The starting design was a 126-residue nanobody set against RcsB, a response regulator of the Enterobacteriaceae; the target sequence may represent only part of that protein. All structures here were modelled, and every verdict on binding is a prediction drawn from the modelled interface rather than a measurement.

Target sequence: MNNMNVIIADDHPIVLFGIRKSLEQIEWVNVVGEFEDSTALINNLPKLDAHVLITDLSMPGDKYGDS

Starting nanobody: QVQLQESGGGLVQAGGSLTLSCAVSGLTLSRYLMGWFRQAPGKEREFVAAISRSGSNTYYTDSVKGRFTISRDNAKNTVFLQMNSLKPEDTAVYYCAAVRRIGDGGDSDPNEYDYWGQGTQVTVSS

Residues are numbered sequentially along each chain, without an antibody numbering scheme. In the nanobody's CDR3, R101 formed a salt bridge with target E24, I102 made backbone hydrogen bonds with target V32 and E34, D104 hydrogen-bonded to the backbone of target E36 and D37, and D107 paired with target K47. CDR2 lay against target V32 and the stretch from P46 to D49, while R31 of CDR1 and R100 of CDR3 hydrogen-bonded to target N30. Each step mutated the best design so far, called the parent sequence.

In the first step, with L33->F in CDR1 and R101->Y in CDR3, predicted affinity fell sharply. L33 had only grazed target K47 and L48, whereas R101 had lain against target R20, V31 and V32 and paired with E24. The variant could not be placed reliably. Tyrosine cannot form that salt bridge, a plausible cause, although the two mutations were not separated. Neither was kept.

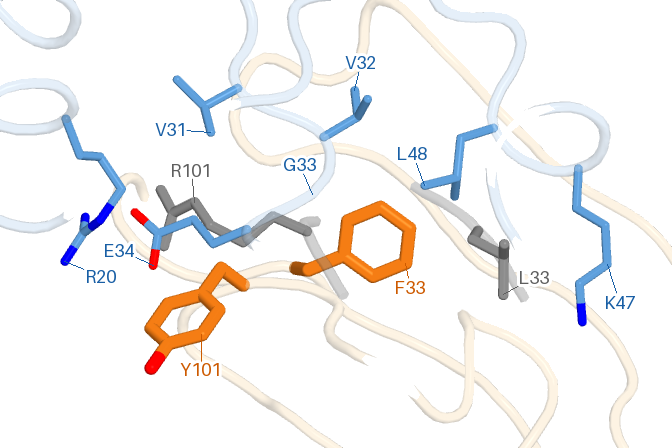
R101->Y and L33->F near target R20, V32, K47 and L48, with old side chains gray, new ones orange and target residues blue. These views use one predicted model apiece and draw its polar contacts as dashes; the text counts only contacts that most of the models share.

Predicted affinity for the D104->A variant, altered in CDR3, went down steeply. The aspartate had packed against target E36, D37 and A40 and hydrogen-bonded to the backbone of the first two. Alanine has no polar side chain to offer that loop, and no dependable complex emerged. The hydrogen bonds apparently outweighed any repulsion from target E36, and D104 stayed.

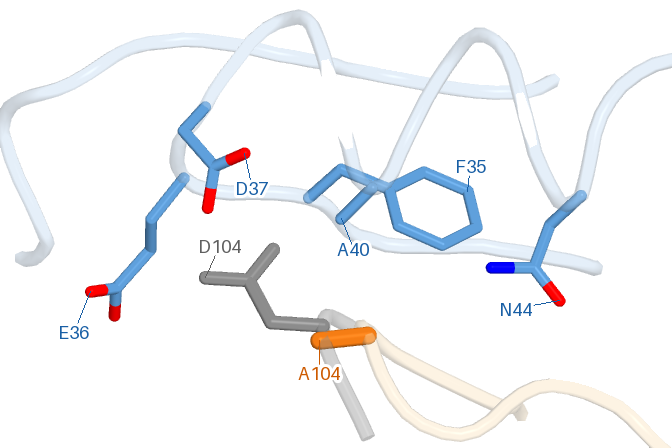
D104->A beside target E36, D37 and A40.

If R101->K and I102->F were made together in CDR3, the modelling suggested, binding would be compromised. Lysine keeps the positive charge but has less reach toward target E24. Phenylalanine puts a rigid ring where I102 had fitted against target N44 and L48. Either could have disturbed the loop, but without a trustworthy pose the cause remained open. Both were dropped.

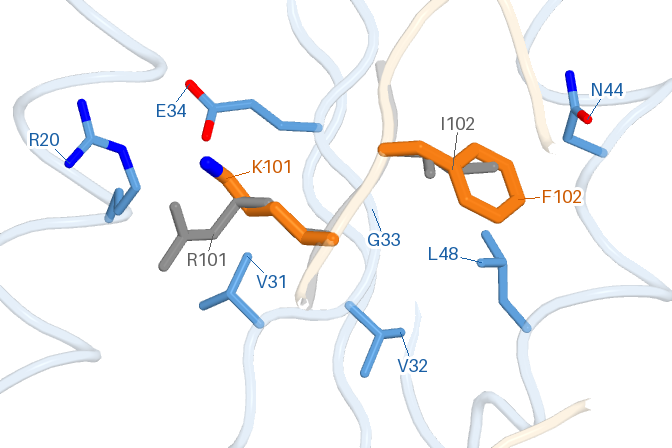
R101->K and I102->F among target R20, V32, E34, N44 and L48.

Next came Y59->E in CDR2 and G103->V in CDR3, and predicted binding held roughly level. E59 exchanged the tyrosine's packing against target K47 for a salt bridge, while V103 remained as peripheral as the glycine. Elsewhere, the nanobody's N57 gained packing on target K47 and its D104 lost packing on target D37 and A40. Gains and losses may have cancelled, and the parent sequence stood.

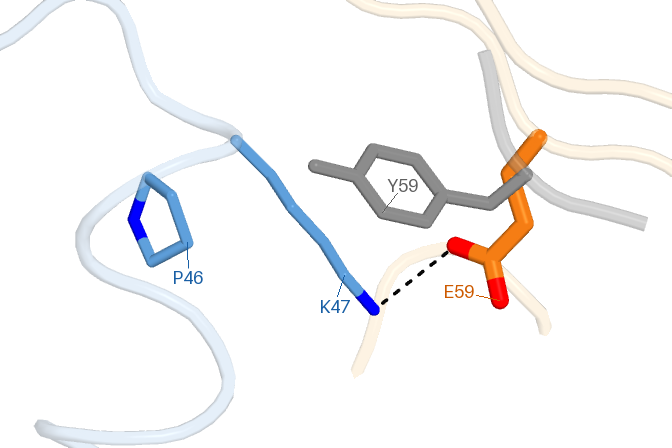
Y59->E beside target P46 and K47.

Following D104->N and D107->L in CDR3, the nanobody was expected to bind about as strongly as before. N104 preserved the hydrogen bonds to the backbone of target E36 and D37, suggesting that a short polar group mattered more there than a charge. L107 gave up the salt bridge with target K47 but packed against both K47 and L48, perhaps in compensation. The pair was not adopted.

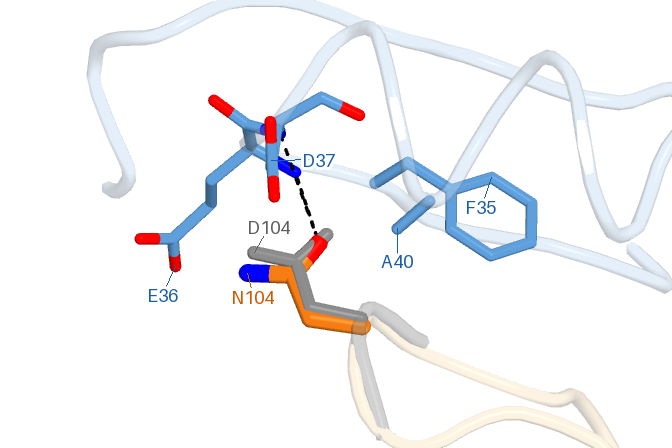
D104->N beside target E36, D37 and A40.

With R100->L alone, in CDR3, predicted affinity increased. The arginine's hydrogen bond to target N30 disappeared, and the leucine merely brushed target V31 and V32, so direct contacts did not explain the gain. Removing a positive charge next to the nanobody's R101 may have helped the loop settle. L100 entered the parent sequence.

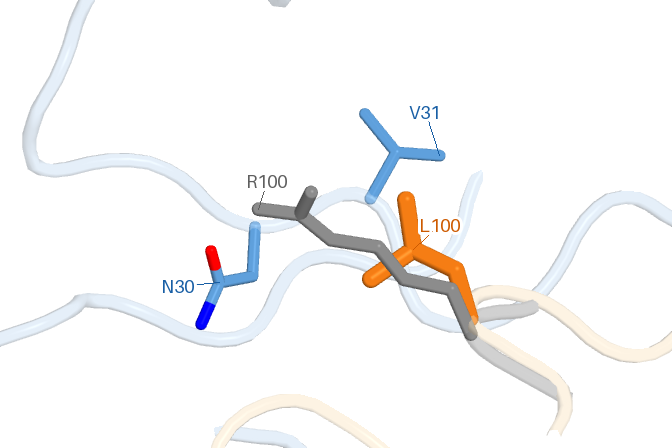
R100->L near target N30 and V31.

Predicted affinity for the variant with R53->L in CDR2 and G106->R in CDR3 dropped a long way. R53 had packed against target V32, its backbone bonded to target D49; G106 had just skimmed target N44. No credible binding arrangement was found. Leucine may have fitted poorly, or arginine may have crowded a turn that needed glycine's flexibility. Both were discarded.

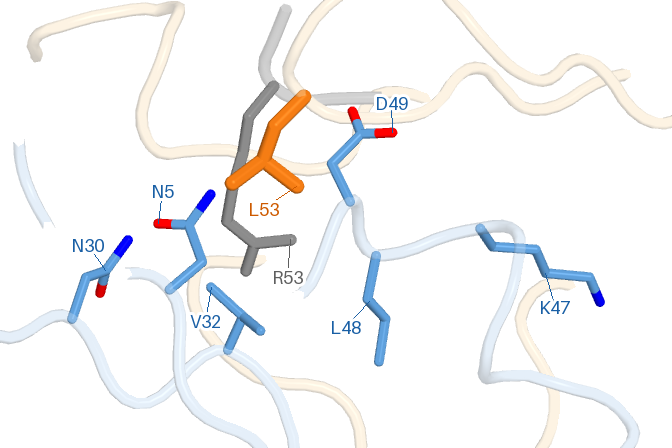
R53->L near target N5, V32, L48 and D49.

Were I102->L and G103->S made in CDR3, binding would probably be improved. L102 retained the backbone hydrogen bonds to target V32 and E34 and the packing on L48, while losing a contact the parent's isoleucine had made with target F35. S103, like the glycine, lay lightly against target E34, F35 and N44. No new contact accounted for the gain, which may have reflected loop shape. Both mutations were carried forward.

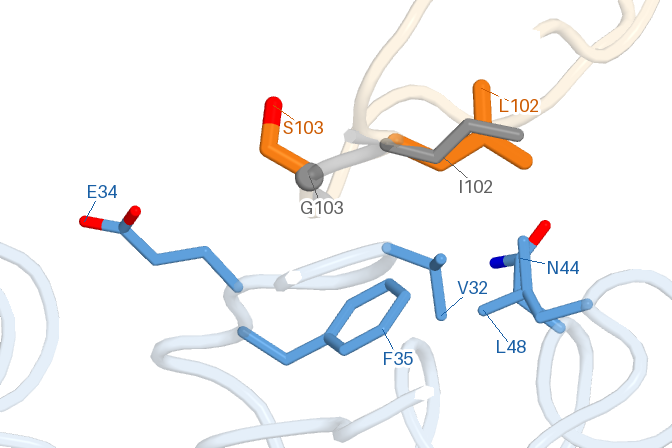
I102->L and G103->S among target V32, E34, F35, N44 and L48.

For R53->Y in CDR2, predicted binding was essentially unchanged. The tyrosine kept the arginine's contacts, added packing on target L48 and hydrogen-bonded to the backbone of target V32. The nanobody's N57 and Y59 also gained hydrogen bonds, to target D49 and the P46 backbone respectively. A ring evidently fitted this hydrophobic patch, yet the extra contacts brought no clear advantage, and R53 remained.

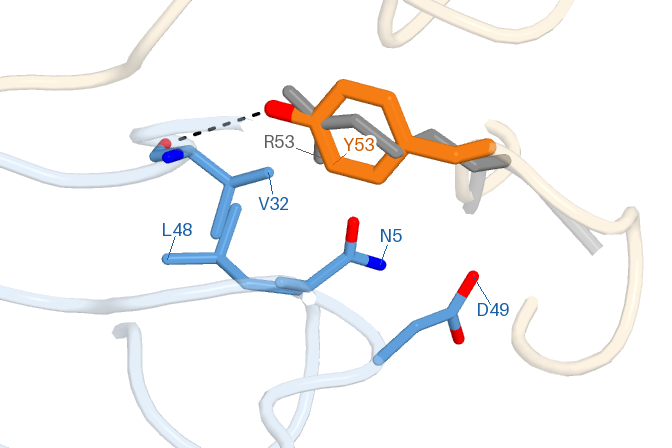
R53->Y beside target V32, L48 and D49.

Following L102->K and D104->E in CDR3, the nanobody was predicted to bind far more weakly. Lysine introduced a charge where leucine had rested on the nonpolar target L48. Glutamate lengthened a side chain that had reached the backbone of target E36 and D37, possibly worsening repulsion from E36. The variant had no reliable pose to distinguish these explanations and was set aside.

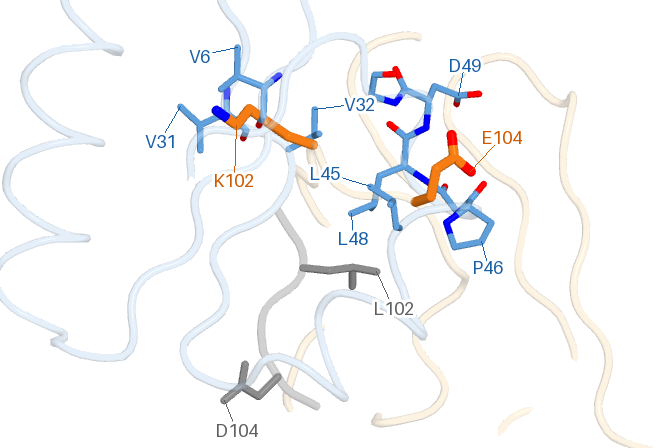
The L102->K and D104->E variant overlaid on the parent's pose, with target V32, K47, L48 and D49.

In the event of S54->R and Y59->L, both in CDR2, the model forecast a large loss of affinity. S54 had hydrogen-bonded to target D49 through both side chain and backbone, and Y59 had packed on target K47. Arginine complements aspartate in charge but may have been too long for so close an approach; leucine may also have served K47 poorly. The complex was left unresolved, and neither mutation was retained.

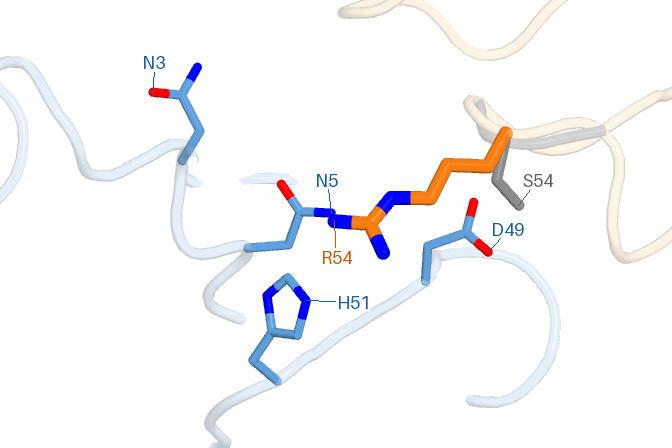
S54->R overlaid on the parent's pose, near target N3, N5, D49 and H51.

Predicted affinity for R53->F in CDR2 with S103->Y in CDR3 stayed about the same. F53 packed on target V32 and L48, much as tyrosine had, and the nanobody's N57 and Y59 gained the same hydrogen bonds. Y103 packed on target E34, which serine had hardly reached. Both positions seemed to accommodate rings without profiting from them, so the parent sequence was unchanged.

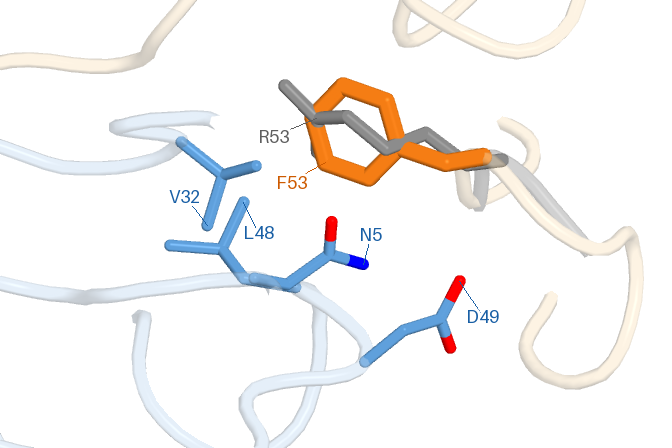
R53->F beside target V32, L48 and D49.

If L33->D in CDR1 and R101->D in CDR3 were made, binding would probably be severely compromised. In this parent, R101 ran along target V31 to E34, hydrogen-bonded to the V31 backbone and paired with E24. Aspartate was much shorter and carried the same charge as E24, while D33 placed another charge near the nonpolar target L48. No convincing complex formed, and both were rejected.

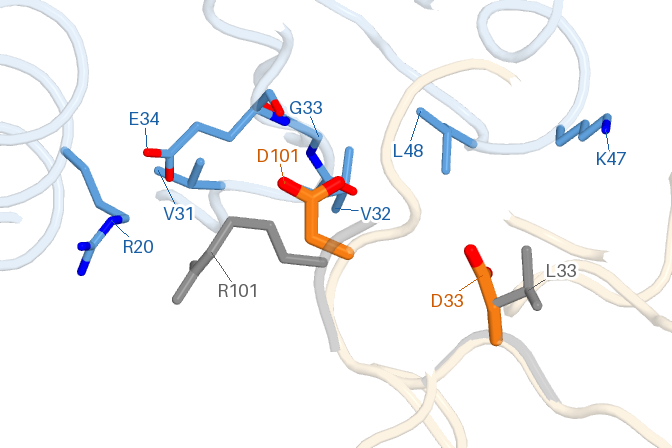
R101->D and L33->D overlaid on the parent's pose, near target R20, V31, V32, E34 and L48.

The next step combined G106->L and D107->G in CDR3, and predicted binding worsened greatly. The pair added bulk where glycine had passed close to target N44 and removed the side chain that had paired with target K47. The pose became uncertain. Both replacements of G106 had now accompanied large losses, hinting at a need for glycine, though neither was tested alone. G106 and D107 stayed.

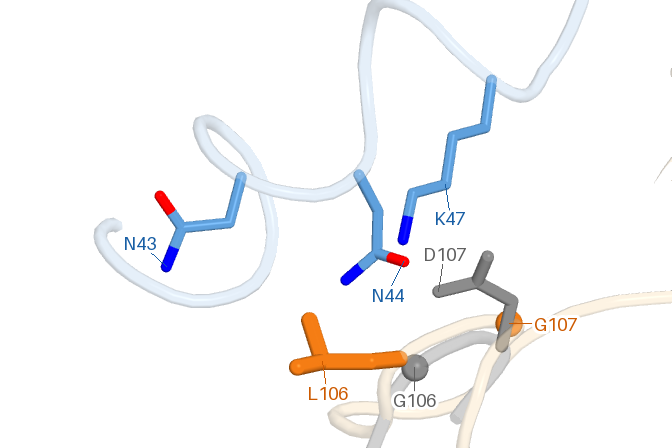
G106->L and D107->G near target N43, N44 and K47.

Following R101->Q and L102->Y in CDR3, much weaker binding was expected. Glutamine could not reproduce the salt bridge to target E24, and tyrosine may have been too large for the leucine's place against target L48. The model could not settle on a placement. Every replacement of R101 had fared poorly, though always with a second mutation, and this pair too was dropped.

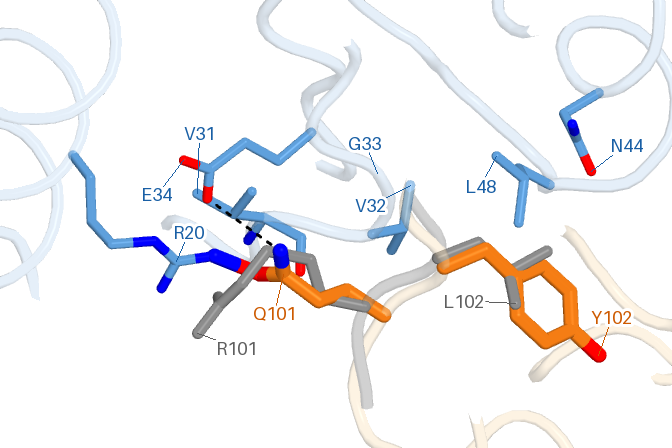
R101->Q and L102->Y among target R20, V32, E34 and L48.

With L33->F in CDR1 and Y59->Q in CDR2, predicted affinity rose. F33 packed on target V32 and L48, filling space the leucine had scarcely reached, and Q59 maintained contact with target K47. The nanobody's N57 and L102 also came to rest on K47. Its R53 gained a hydrogen bond to target N5, although R53 and S54 lost their backbone bonds to target D49. Better hydrophobic packing was a plausible contributor, and suggested that R101->Y had caused the first step's loss. Both mutations joined the parent sequence.

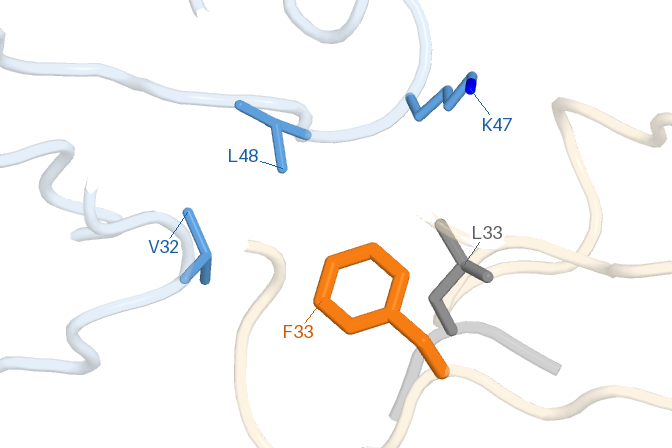
L33->F beside target V32, K47 and L48.

Predicted affinity for the D104->K and D107->W variant, both changes in CDR3, went down heavily. Although lysine might seem suited to an acidic loop, K104 lost the hydrogen bonds to the backbone of target E36 and D37 and made only glancing contacts. Its amine cannot accept hydrogen bonds as aspartate and asparagine can. W107 still packed on target K47 but formed no salt bridge. Neither was kept.

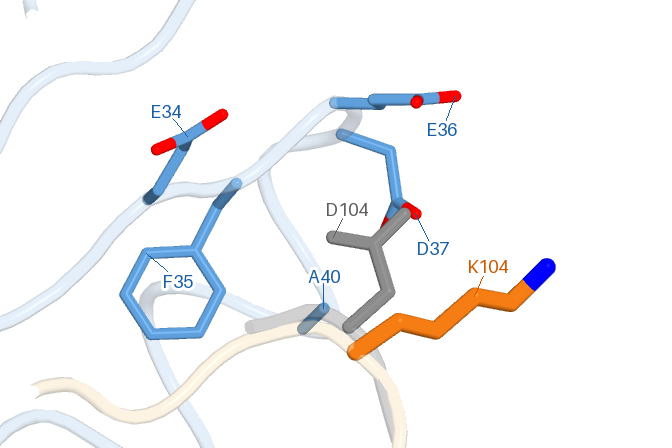
D104->K near target E34, E36, D37 and A40.

If D107->Q were made alone in CDR3, binding would probably be weakened. Glutamine lost both the salt bridge and the packing with target K47, only skirting that residue and target N44. The position thus appeared to need firm contact with K47, which the earlier leucine had at least supplied through packing. D107 was retained.

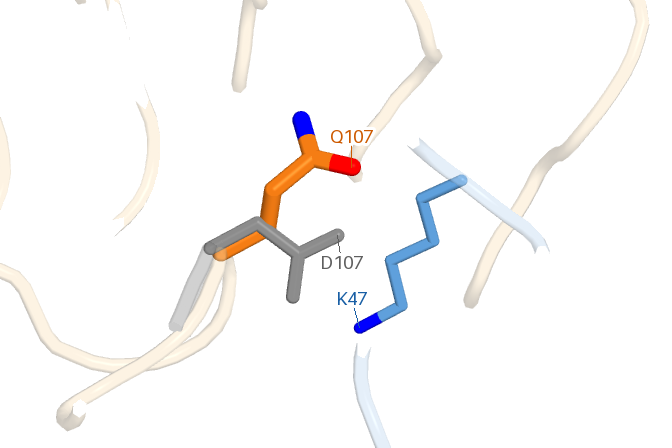
D107->Q beside target K47.

With F33->L in CDR1 and S103->L in CDR3, predicted binding worsened. L33 gave up the packing on target V32 and L48, and the nanobody's R53 and S54 regained their backbone bonds to target D49 while its L102 left target K47. L103 added packing on target E34. Since bulk at position 103 had been tolerated before, losing the phenylalanine was the likelier cause, though it was not isolated. The parent sequence stood.

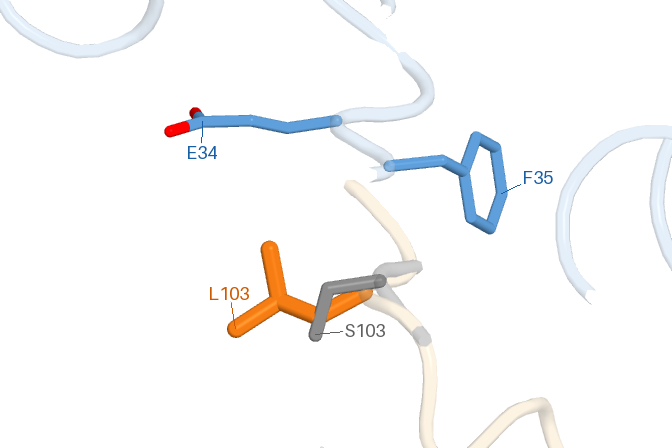
S103->L beside target E34 and F35.

The best design overall therefore carried L33->F, Y59->Q, R100->L, I102->L and G103->S. Its interface was modelled with confidence, and it was predicted to bind far better than the start.

Final nanobody: QVQLQESGGGLVQAGGSLTLSCAVSGLTLSRYFMGWFRQAPGKEREFVAAISRSGSNTQYTDSVKGRFTISRDNAKNTVFLQMNSLKPEDTAVYYCAAVLRLSDGGDSDPNEYDYWGQGTQVTVSS

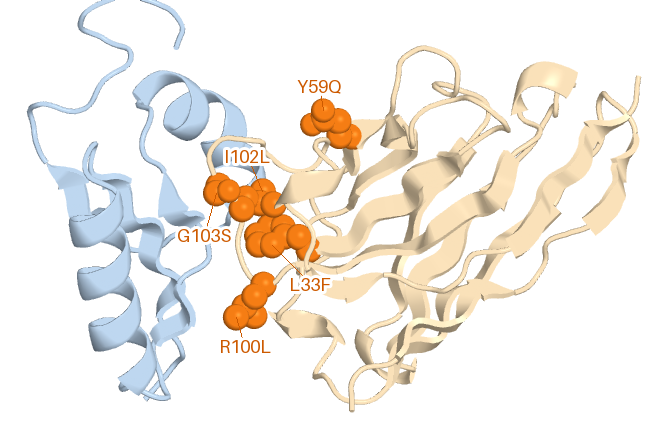
The final complex, with the target pale blue, the nanobody pale orange and side chains that differ from the start as orange spheres.

The predictions favored a binder anchored by CDR3. Arginine at 101 reached target E24, and leucine at 102 packed on target L48 while its backbone bonded to target V32 and E34. Position 104 called for a short hydrogen-bond acceptor, aspartate or probably asparagine, facing the backbone of target E36 and D37, and aspartate at 107 engaged target K47. Around this core, the models preferred leucine to arginine at 100 and supported phenylalanine at 33 against target V32 and L48, alongside glutamine at 59 against target K47. Positions 53 and 103 accepted aromatic rings without clear benefit.

The predictions argued against alanine at 104 and glutamine at 107. Less certainly, because these came in pairs, they discouraged replacing R101, placing rings or charge at 102, lengthening 104, and enlarging S54 or G106. For this target, close fit and well-placed hydrogen bonds appeared to be better guides than opposite charges or added contacts alone.